# Fitting a minibinder to a DUF1653 domain

A β-sheet surface poses a double chemical problem. Exposed backbone groups need hydrogen-bond partners in the right register, while the side chains between them need neighbours of the right size and polarity. The site on this DUF1653 domain-containing protein from Micrococcales combines both demands, with aromatic and aliphatic residues on its strands and polar loops alongside.

Target sequence: MRCMALMLIKPGVYAHFKGRRYEVIGVGRHSETQEEFVFYRKLYGDRSYWVRPAAMFTEHIVCDDYSGPRFFAIDP

Starting minibinder, 92 residues: GNNSSDYSYEVKVIPFGKKKVVVVFDENEVFIFLMDPKGEAHEVSRIRLSDYPGKKSKKLSKNDKKEAVVDGDYVYVYVNGVLIVKEKLPPQ

Modelled complex:
Amino acid sequence: MRCMALMLIKPGVYAHFKGRRYEVIGVGRHSETQEEFVFYRKLYGDRSYWVRPAAMFTEHIVCDDYSGPRFFAIDP
Amino acid sequence: GNNSSDYSYEVKVIPFGKKKVVVVFDENEVFIFLMDPKGEAHEVSRIRLSDYPGKKSKKLSKNDKKEAVVDGDYVYVYVNGVLIVKEKLPPQ
């Protein structure tokens, strides 16, 4: 099975809009719900690994001081 | 606050040759993926926690100790020291 839609989220370093950094290591899909997930690692603190729905990783947020992507890729 | 809802799940990542074994701990299930070098992960196993032997608790919390190791072609998953998954990984 191939996750073609997940090509839009490439492995690499991303910043959360509040400044913390994360490394995306890959993507996957839930076999029953077809929901897509992003696998990532914190680049701070305990450097633990986490997974999050791709929709929430790529969402646009609007709050008092910011309007833009929740996570955005950082140039190397 | 008490609002500790997190849309992220705890994950363990273990090398397996040029691939990675990725174990996702959800409140009710454990998911195991095999991730290729390009970062594309495919689900290889799903275990409902109500099905594992020796433990009748059906929900994981953040206080449960979660471990995963790969030995040979098998992945072993433990919760609080109890083996809940022994799964043979697909051939490389």
């Amino acid at each position: 099975m191939r996750c073609m839609a997940l090509m839009l989220i490439k492995p690499g370093v991303y910043a959360h809009f509040k400044g913390r950094r994360y490394e995306v290591i890959g993507v996957g899909r839930h076999s029953e719900t077809q929901e897509e997930f992003v696998f990532y690692r914190k680049l701070y603190g305990d450097r633990s690994y986490w997974v999050r729905p791709a929709a929430m990783f790529t969402e646009h947020i609007v709050c008092d001081d910011y309007s833009g992507p929740r996570f955005f890729a950082i140039d190397p | 606050g008490n609002n500790s809802s997190d849309y992220s799940y705890e994950v363990k990542v273990i090398p397996f040759g040029k691939k990675k074994v990725v174990v996702v701990f959800d409140e009710n299930e454990v998911f195991i993926f095999l991730m290729d070098p390009k970062g594309e992960a495919h689900e290889v196993s799903r275990i409902r926690l109500s099905d594992y032997p020796g433990k009748k608790s059906k929900k994981l919390s953040k206080n449960d100790k979660k471990e995963a190791v790969v030995d040979g072609d098998y992945v072993y998953v433990y919760v609080n020291g109890v083996l809940i998954v022994k799964e043979k990984l697909p051939p490389q």

Every structure and effect on binding here is a computed estimate, not a laboratory measurement.

At the outset, binder strand 1 pairs with the backbone of target Y49 and V51, and binder strand 4 pairs with target V27. Between them, binder strands 2 and 3 lay hydrophobic side chains against target I25, F39 and V51. All mutations are in the binder, and each mutant is compared with the template, the best design up to that point.

## Strands 1 and 4

Q: What happens when E10I and A41I put isoleucine on both pairing strands?

A: Predicted affinity falls sharply. In the template, binder E10 lies against target W50, while binder A41 pairs with the backbone of target V27 and touches target F39. The mutant has no reliable docked position. A branched side chain may crowd the space that alanine occupies, but either mutation could be responsible.

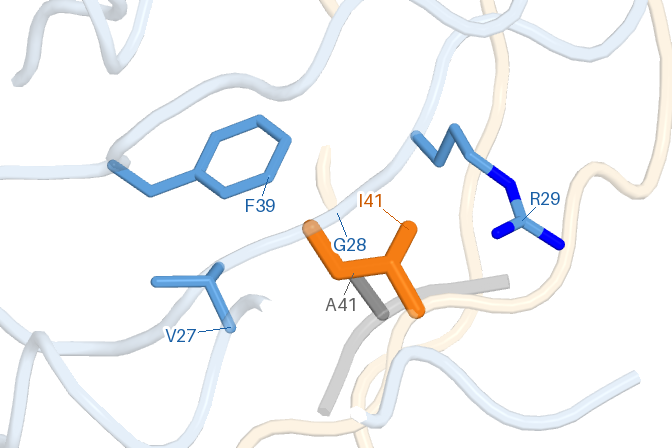
A41I overlaid on the earlier pose near target V27, G28, R29 and F39, with the old side chain gray, the new one orange and target residues blue. These views use one predicted model apiece and draw its polar contacts as dashes; the text counts only contacts that most of the models share.

Q: Does R46K, which swaps one positive side chain for another on strand 4, make a difference?

A: Predicted affinity is essentially unchanged, and the template stays. Binder R46 rests against target E32 and forms a salt bridge with it. Lysine gives up the packing but keeps the bridge, suggesting that either cation can serve.

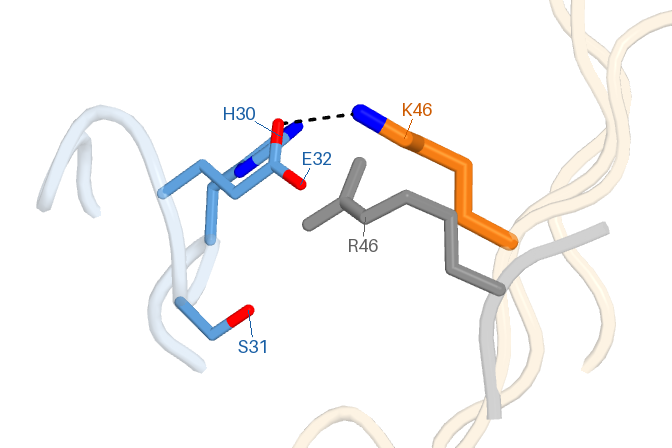
R46K beside target H30, S31 and E32.

Q: How does the design respond to Y9F, the removal of a hydroxyl from strand 1?

A: The modelled interface holds about level, so the mutation is not kept. Binder Y9 packs on target V51 and pairs with its backbone, whereas F9 meets target G26, V27, G28 and F39. The binder has docked differently, so a similar outcome need not mean a similar interface.

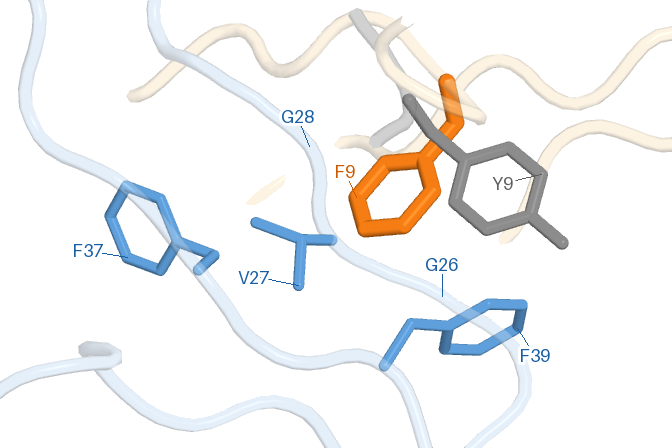
Y9F near target G26, V27, G28, F37 and F39, with the old binder overlaid on the new pose.

Q: What does shortening an acidic side chain on strand 4 with E40D do?

A: Predicted affinity falls. Binder E40 packs against target R2 and C3 and hydrogen-bonds to the C3 backbone. With aspartate, the placement of the binder becomes uncertain. The charge is the same, so the missing methylene may matter for reaching the target's N-terminus.

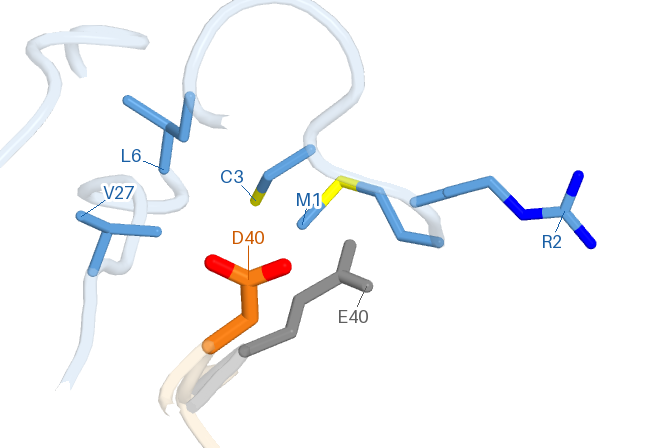
E40D overlaid on the earlier pose, near target M1, R2, C3, L6 and V27.

## The sheet face and its borders

Q: Where do V22Q on strand 2 and E43K on strand 4 take the design?

A: The modelled interface deteriorates badly. In the template, binder V22 touches target F39, and binder E43 hydrogen-bonds to both the side chain and backbone of target S31. The mutant finds no convincing pose. Glutamine brings a polar group to a greasy contact, and lysine cannot accept hydrogen bonds as glutamate does, so both are plausible causes.

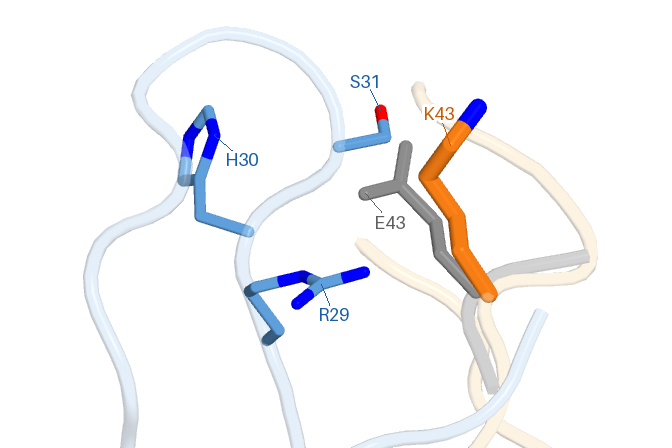
E43K overlaid on the earlier pose beside target R29, H30 and S31.

Q: And if M35A shrinks a strand 3 residue while G39I enlarges one on strand 4?

A: Predicted affinity drops. Binder M35 spans target I25, G26 and F39, and binder G39 pairs with the backbone of target V27. No dependable complex emerges for the mutant. Alanine could leave a hollow, and isoleucine could disturb a backbone shape that glycine permits, but the two effects cannot be separated.

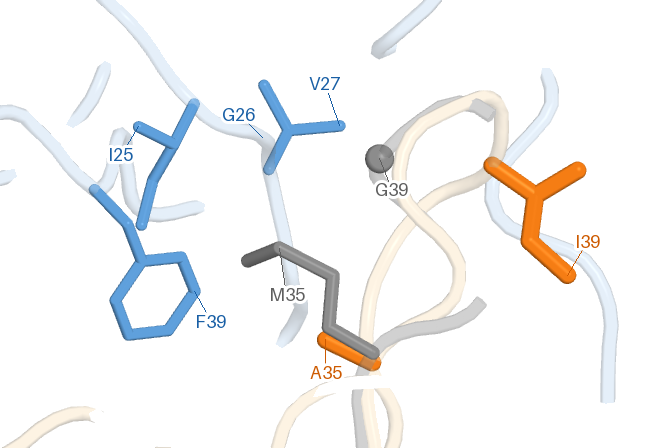
M35A and G39I overlaid on the earlier pose, near target I25, G26, V27 and F39.

Q: What comes of pairing D6A in the N-terminal loop with Y9I?

A: Predicted affinity stays about where it is, and the template is retained. Binder D6 only grazes target R52, and A6 has no lasting contact. Binder I9 leaves target V51 for target G26, V27, G28 and F39 in a different pose. F9 meets the same residues, hinting that tyrosine helps select the original arrangement.

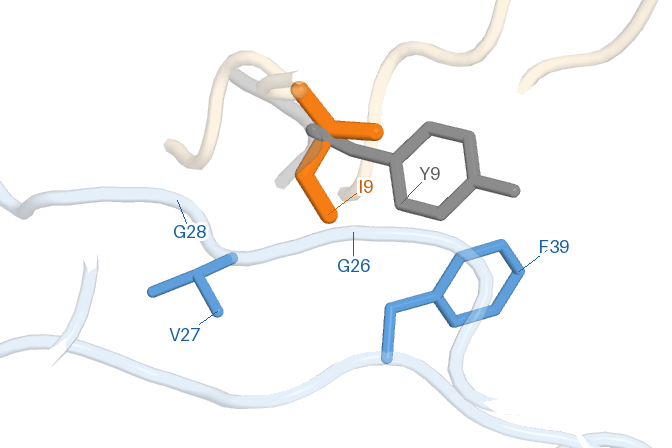
Y9I near target G26, V27, G28 and F39, with the old binder overlaid on the new pose.

Q: How do two larger side chains, Y9W and G39L, fare together?

A: Predicted affinity falls steeply. Binder Y9 and G39 normally pair with target V51 and V27, respectively, but this mutant cannot be placed with confidence. Both mutants that replace G39 lose ground, which suggests a preference for glycine, though each carries a second mutation.

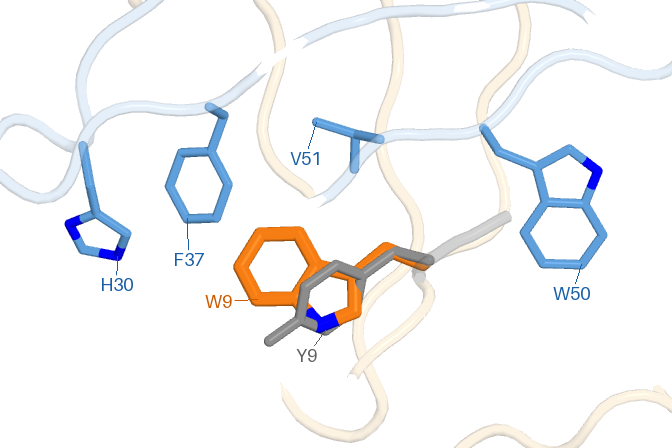
Y9W overlaid on the earlier pose among target H30, F37, W50 and V51.

## Around target S31 and F39

Q: What follows when E43Q turns a carboxylate on strand 4 into an amide?

A: Predicted affinity rises substantially, and this mutant becomes the template. Like glutamate, binder Q43 hydrogen-bonds to the side chain and backbone of target S31. Its packing on that serine fades, as does that of binder A41 on target F39, so the contacts alone do not explain the gain. A neutral amide may cost less to take out of water, and it avoids repulsion from nearby target E32.

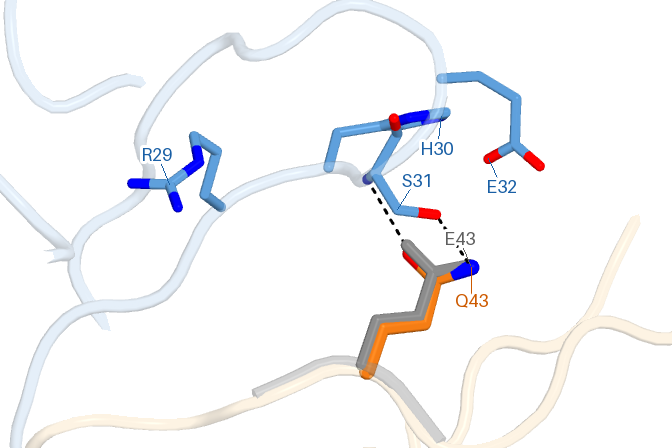
E43Q beside target R29, H30, S31 and E32.

Q: With Q43 in place, what do S8A in the N-terminal loop and R46Q do?

A: The modelled interface deteriorates greatly. Binder S8 packs on target W50, whereas A8 merely brushes target Y40, W50 and V51. Binder Q46 lacks the salt bridge to target E32 and only skims that loop. The pose shifts, and binder Y7 loses target P53. Since lysine is tolerated at 46, the lost charge is a reasonable suspect, though it is not tested alone.

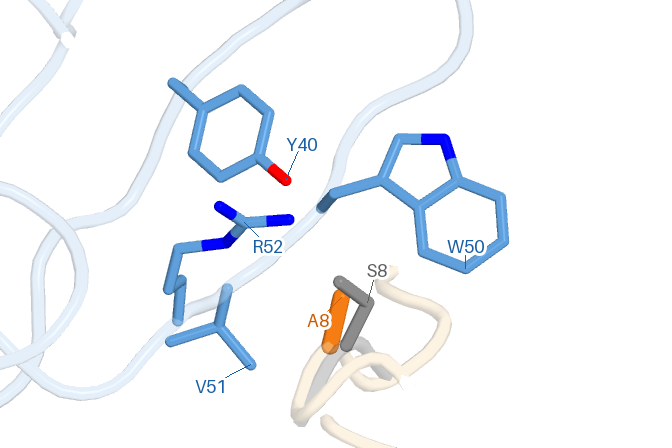
S8A near target Y40, W50, V51 and R52.

Q: What is the effect of M35Y, an aromatic ring on strand 3?

A: Predicted affinity falls a long way. Binder M35 fits across target I25, G26 and F39, while the tyrosine mutant has no trustworthy pose. Methionine can bend to follow a surface that a rigid, polar-tipped ring may not fit. Together with the alanine-containing mutant, this suggests a need for intermediate size and flexibility.

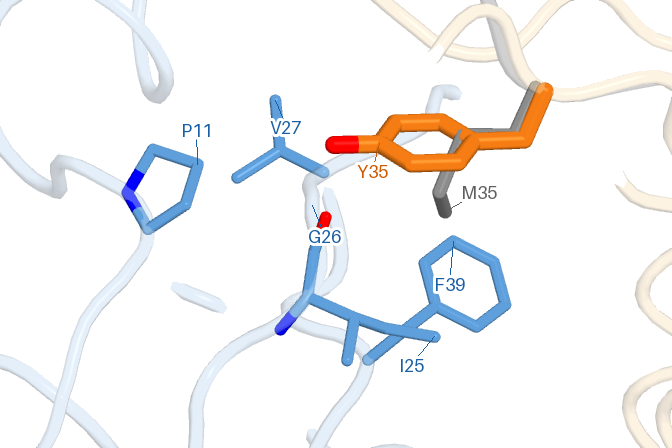
M35Y overlaid on the earlier pose near target P11, I25, G26, V27 and F39.

## The N-terminal loop and the first two strands

Q: What if S8A is combined with V11A on strand 1?

A: The modelled interface improves, and both mutations join Q43 in the template. Binder A8 trades packing on target W50 for glancing contacts with target Y40 and W50 through R52. Binder A11 keeps its backbone pairing and packing with target Y49, but lacks valine's contacts with target W50 and V51. Elsewhere, binder A41 regains target F39 and binder Y7 loses target P53. Less bulk may let the sheets settle together, although neither mutation can take sole credit.

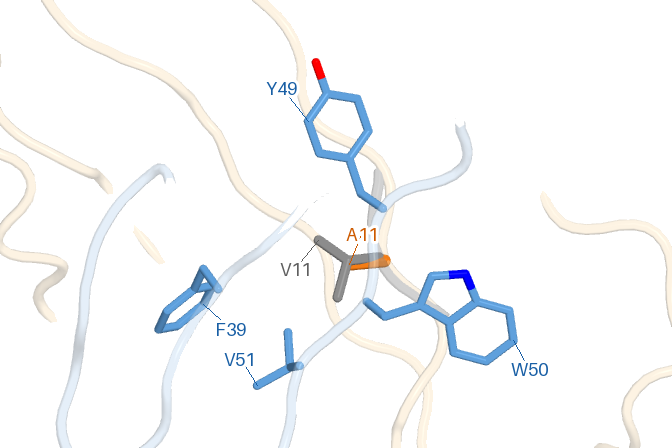
V11A among target F39, Y49, W50 and V51.

Q: How do S4D in the loop and E10P on strand 1 affect this template?

A: Predicted affinity hardly moves, and neither is carried forward. Binder S4 grazes target R52, while D4 forms a salt bridge with target R70. Binder P10 packs on target W50 as glutamate does, so this contact apparently needs no charge. The bridge from binder R46 to target E32 disappears, perhaps offsetting the new one.

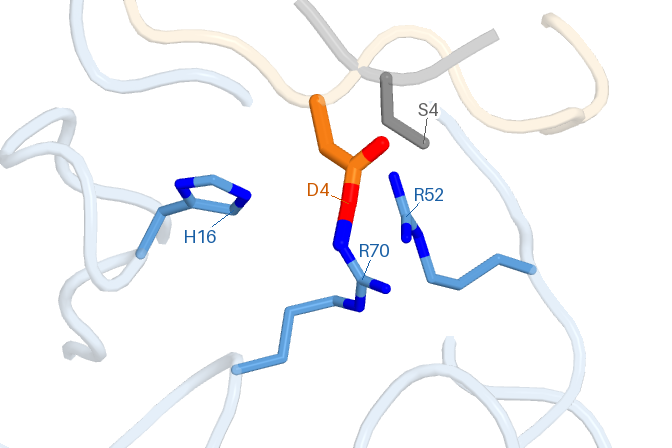
S4D with target H16, R52 and R70.

Q: Does K20R on strand 2 change anything?

A: The modelled interface is about as good as before, and the template stands. Binder K20 has no stable partner, and R20 just brushes target I25. The bridge from binder R46 to target E32 is again absent without a clear penalty, so that particular pairing may not be essential.

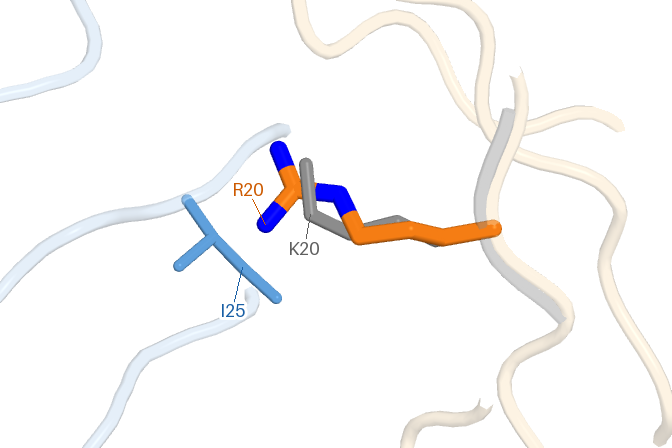
K20R near target I25.

Q: What results from adding hydrophobic bulk with N3F in the loop and A11L on strand 1?

A: Predicted affinity falls markedly. Binder N3 barely reaches target K18, whereas F3 packs on target F37 and V51. Binder L11 touches target F39, Y49 and W50 but loses alanine's backbone bond to Y49. Binder Y9 also unpairs from target V51, binder E10 leaves target W50, and binder Y7 leaves target M56, although binder Q43 gains a hydrogen bond to target S31. One or both larger side chains seem to pry strand 1 away.

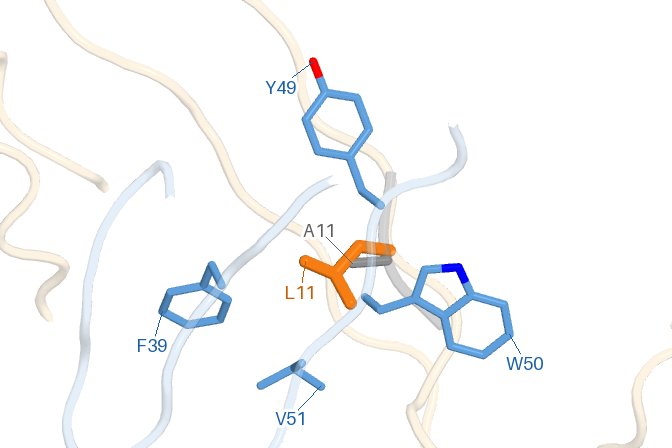
A11L among target F39, Y49, W50 and V51.

Q: What does S5N, an amide in the N-terminal loop, contribute?

A: Predicted affinity is much the same, so serine stays. Binder S5 makes no consistent contact, and N5 only skims target W50 and R52, probably too lightly to matter.

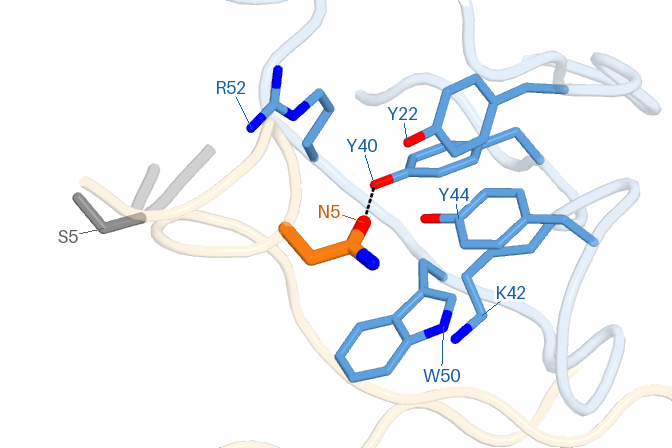
S5N near target Y40, W50 and R52, with the old binder overlaid on the new pose.

## The whole interface

The best design carries S8A, V11A and E43Q. Its predicted affinity is far above that of the start, and its interface is modelled with confidence.

Final sequence: GNNSSDYAYEAKVIPFGKKKVVVVFDENEVFIFLMDPKGEAHQVSRIRLSDYPGKKSKKLSKNDKKEAVVDGDYVYVYVNGVLIVKEKLPPQ

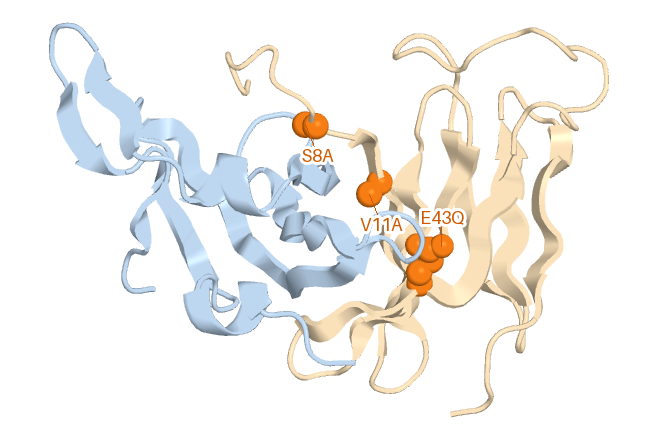
The final complex, with the target pale blue, the binder pale orange and the side chains that differ from the start shown as orange spheres.

The predictions favor a binder that preserves backbone pairing on both sides of the site: binder Y9 and A11 with target V51 and Y49, and binder G39 and A41 with target V27. Small residues appear to suit binder positions 11, 39 and 41, though the evidence comes from paired mutations. Between the paired strands, binder V13, V22, V24, F33 and M35 cover target I25, F39 and V51, with flexible methionine preferred to tyrosine at 35.

At the rim, the predictions favor neutral glutamine at binder position 43 for target S31, the reach of glutamate at 40 for target C3, and, less certainly, a positive residue at 46 near target E32. They discourage bulk that disrupts strand pairing and, tentatively, polar groups in the hydrophobic centre, and they offer little reward for extra contacts from the binder's N-terminal loop.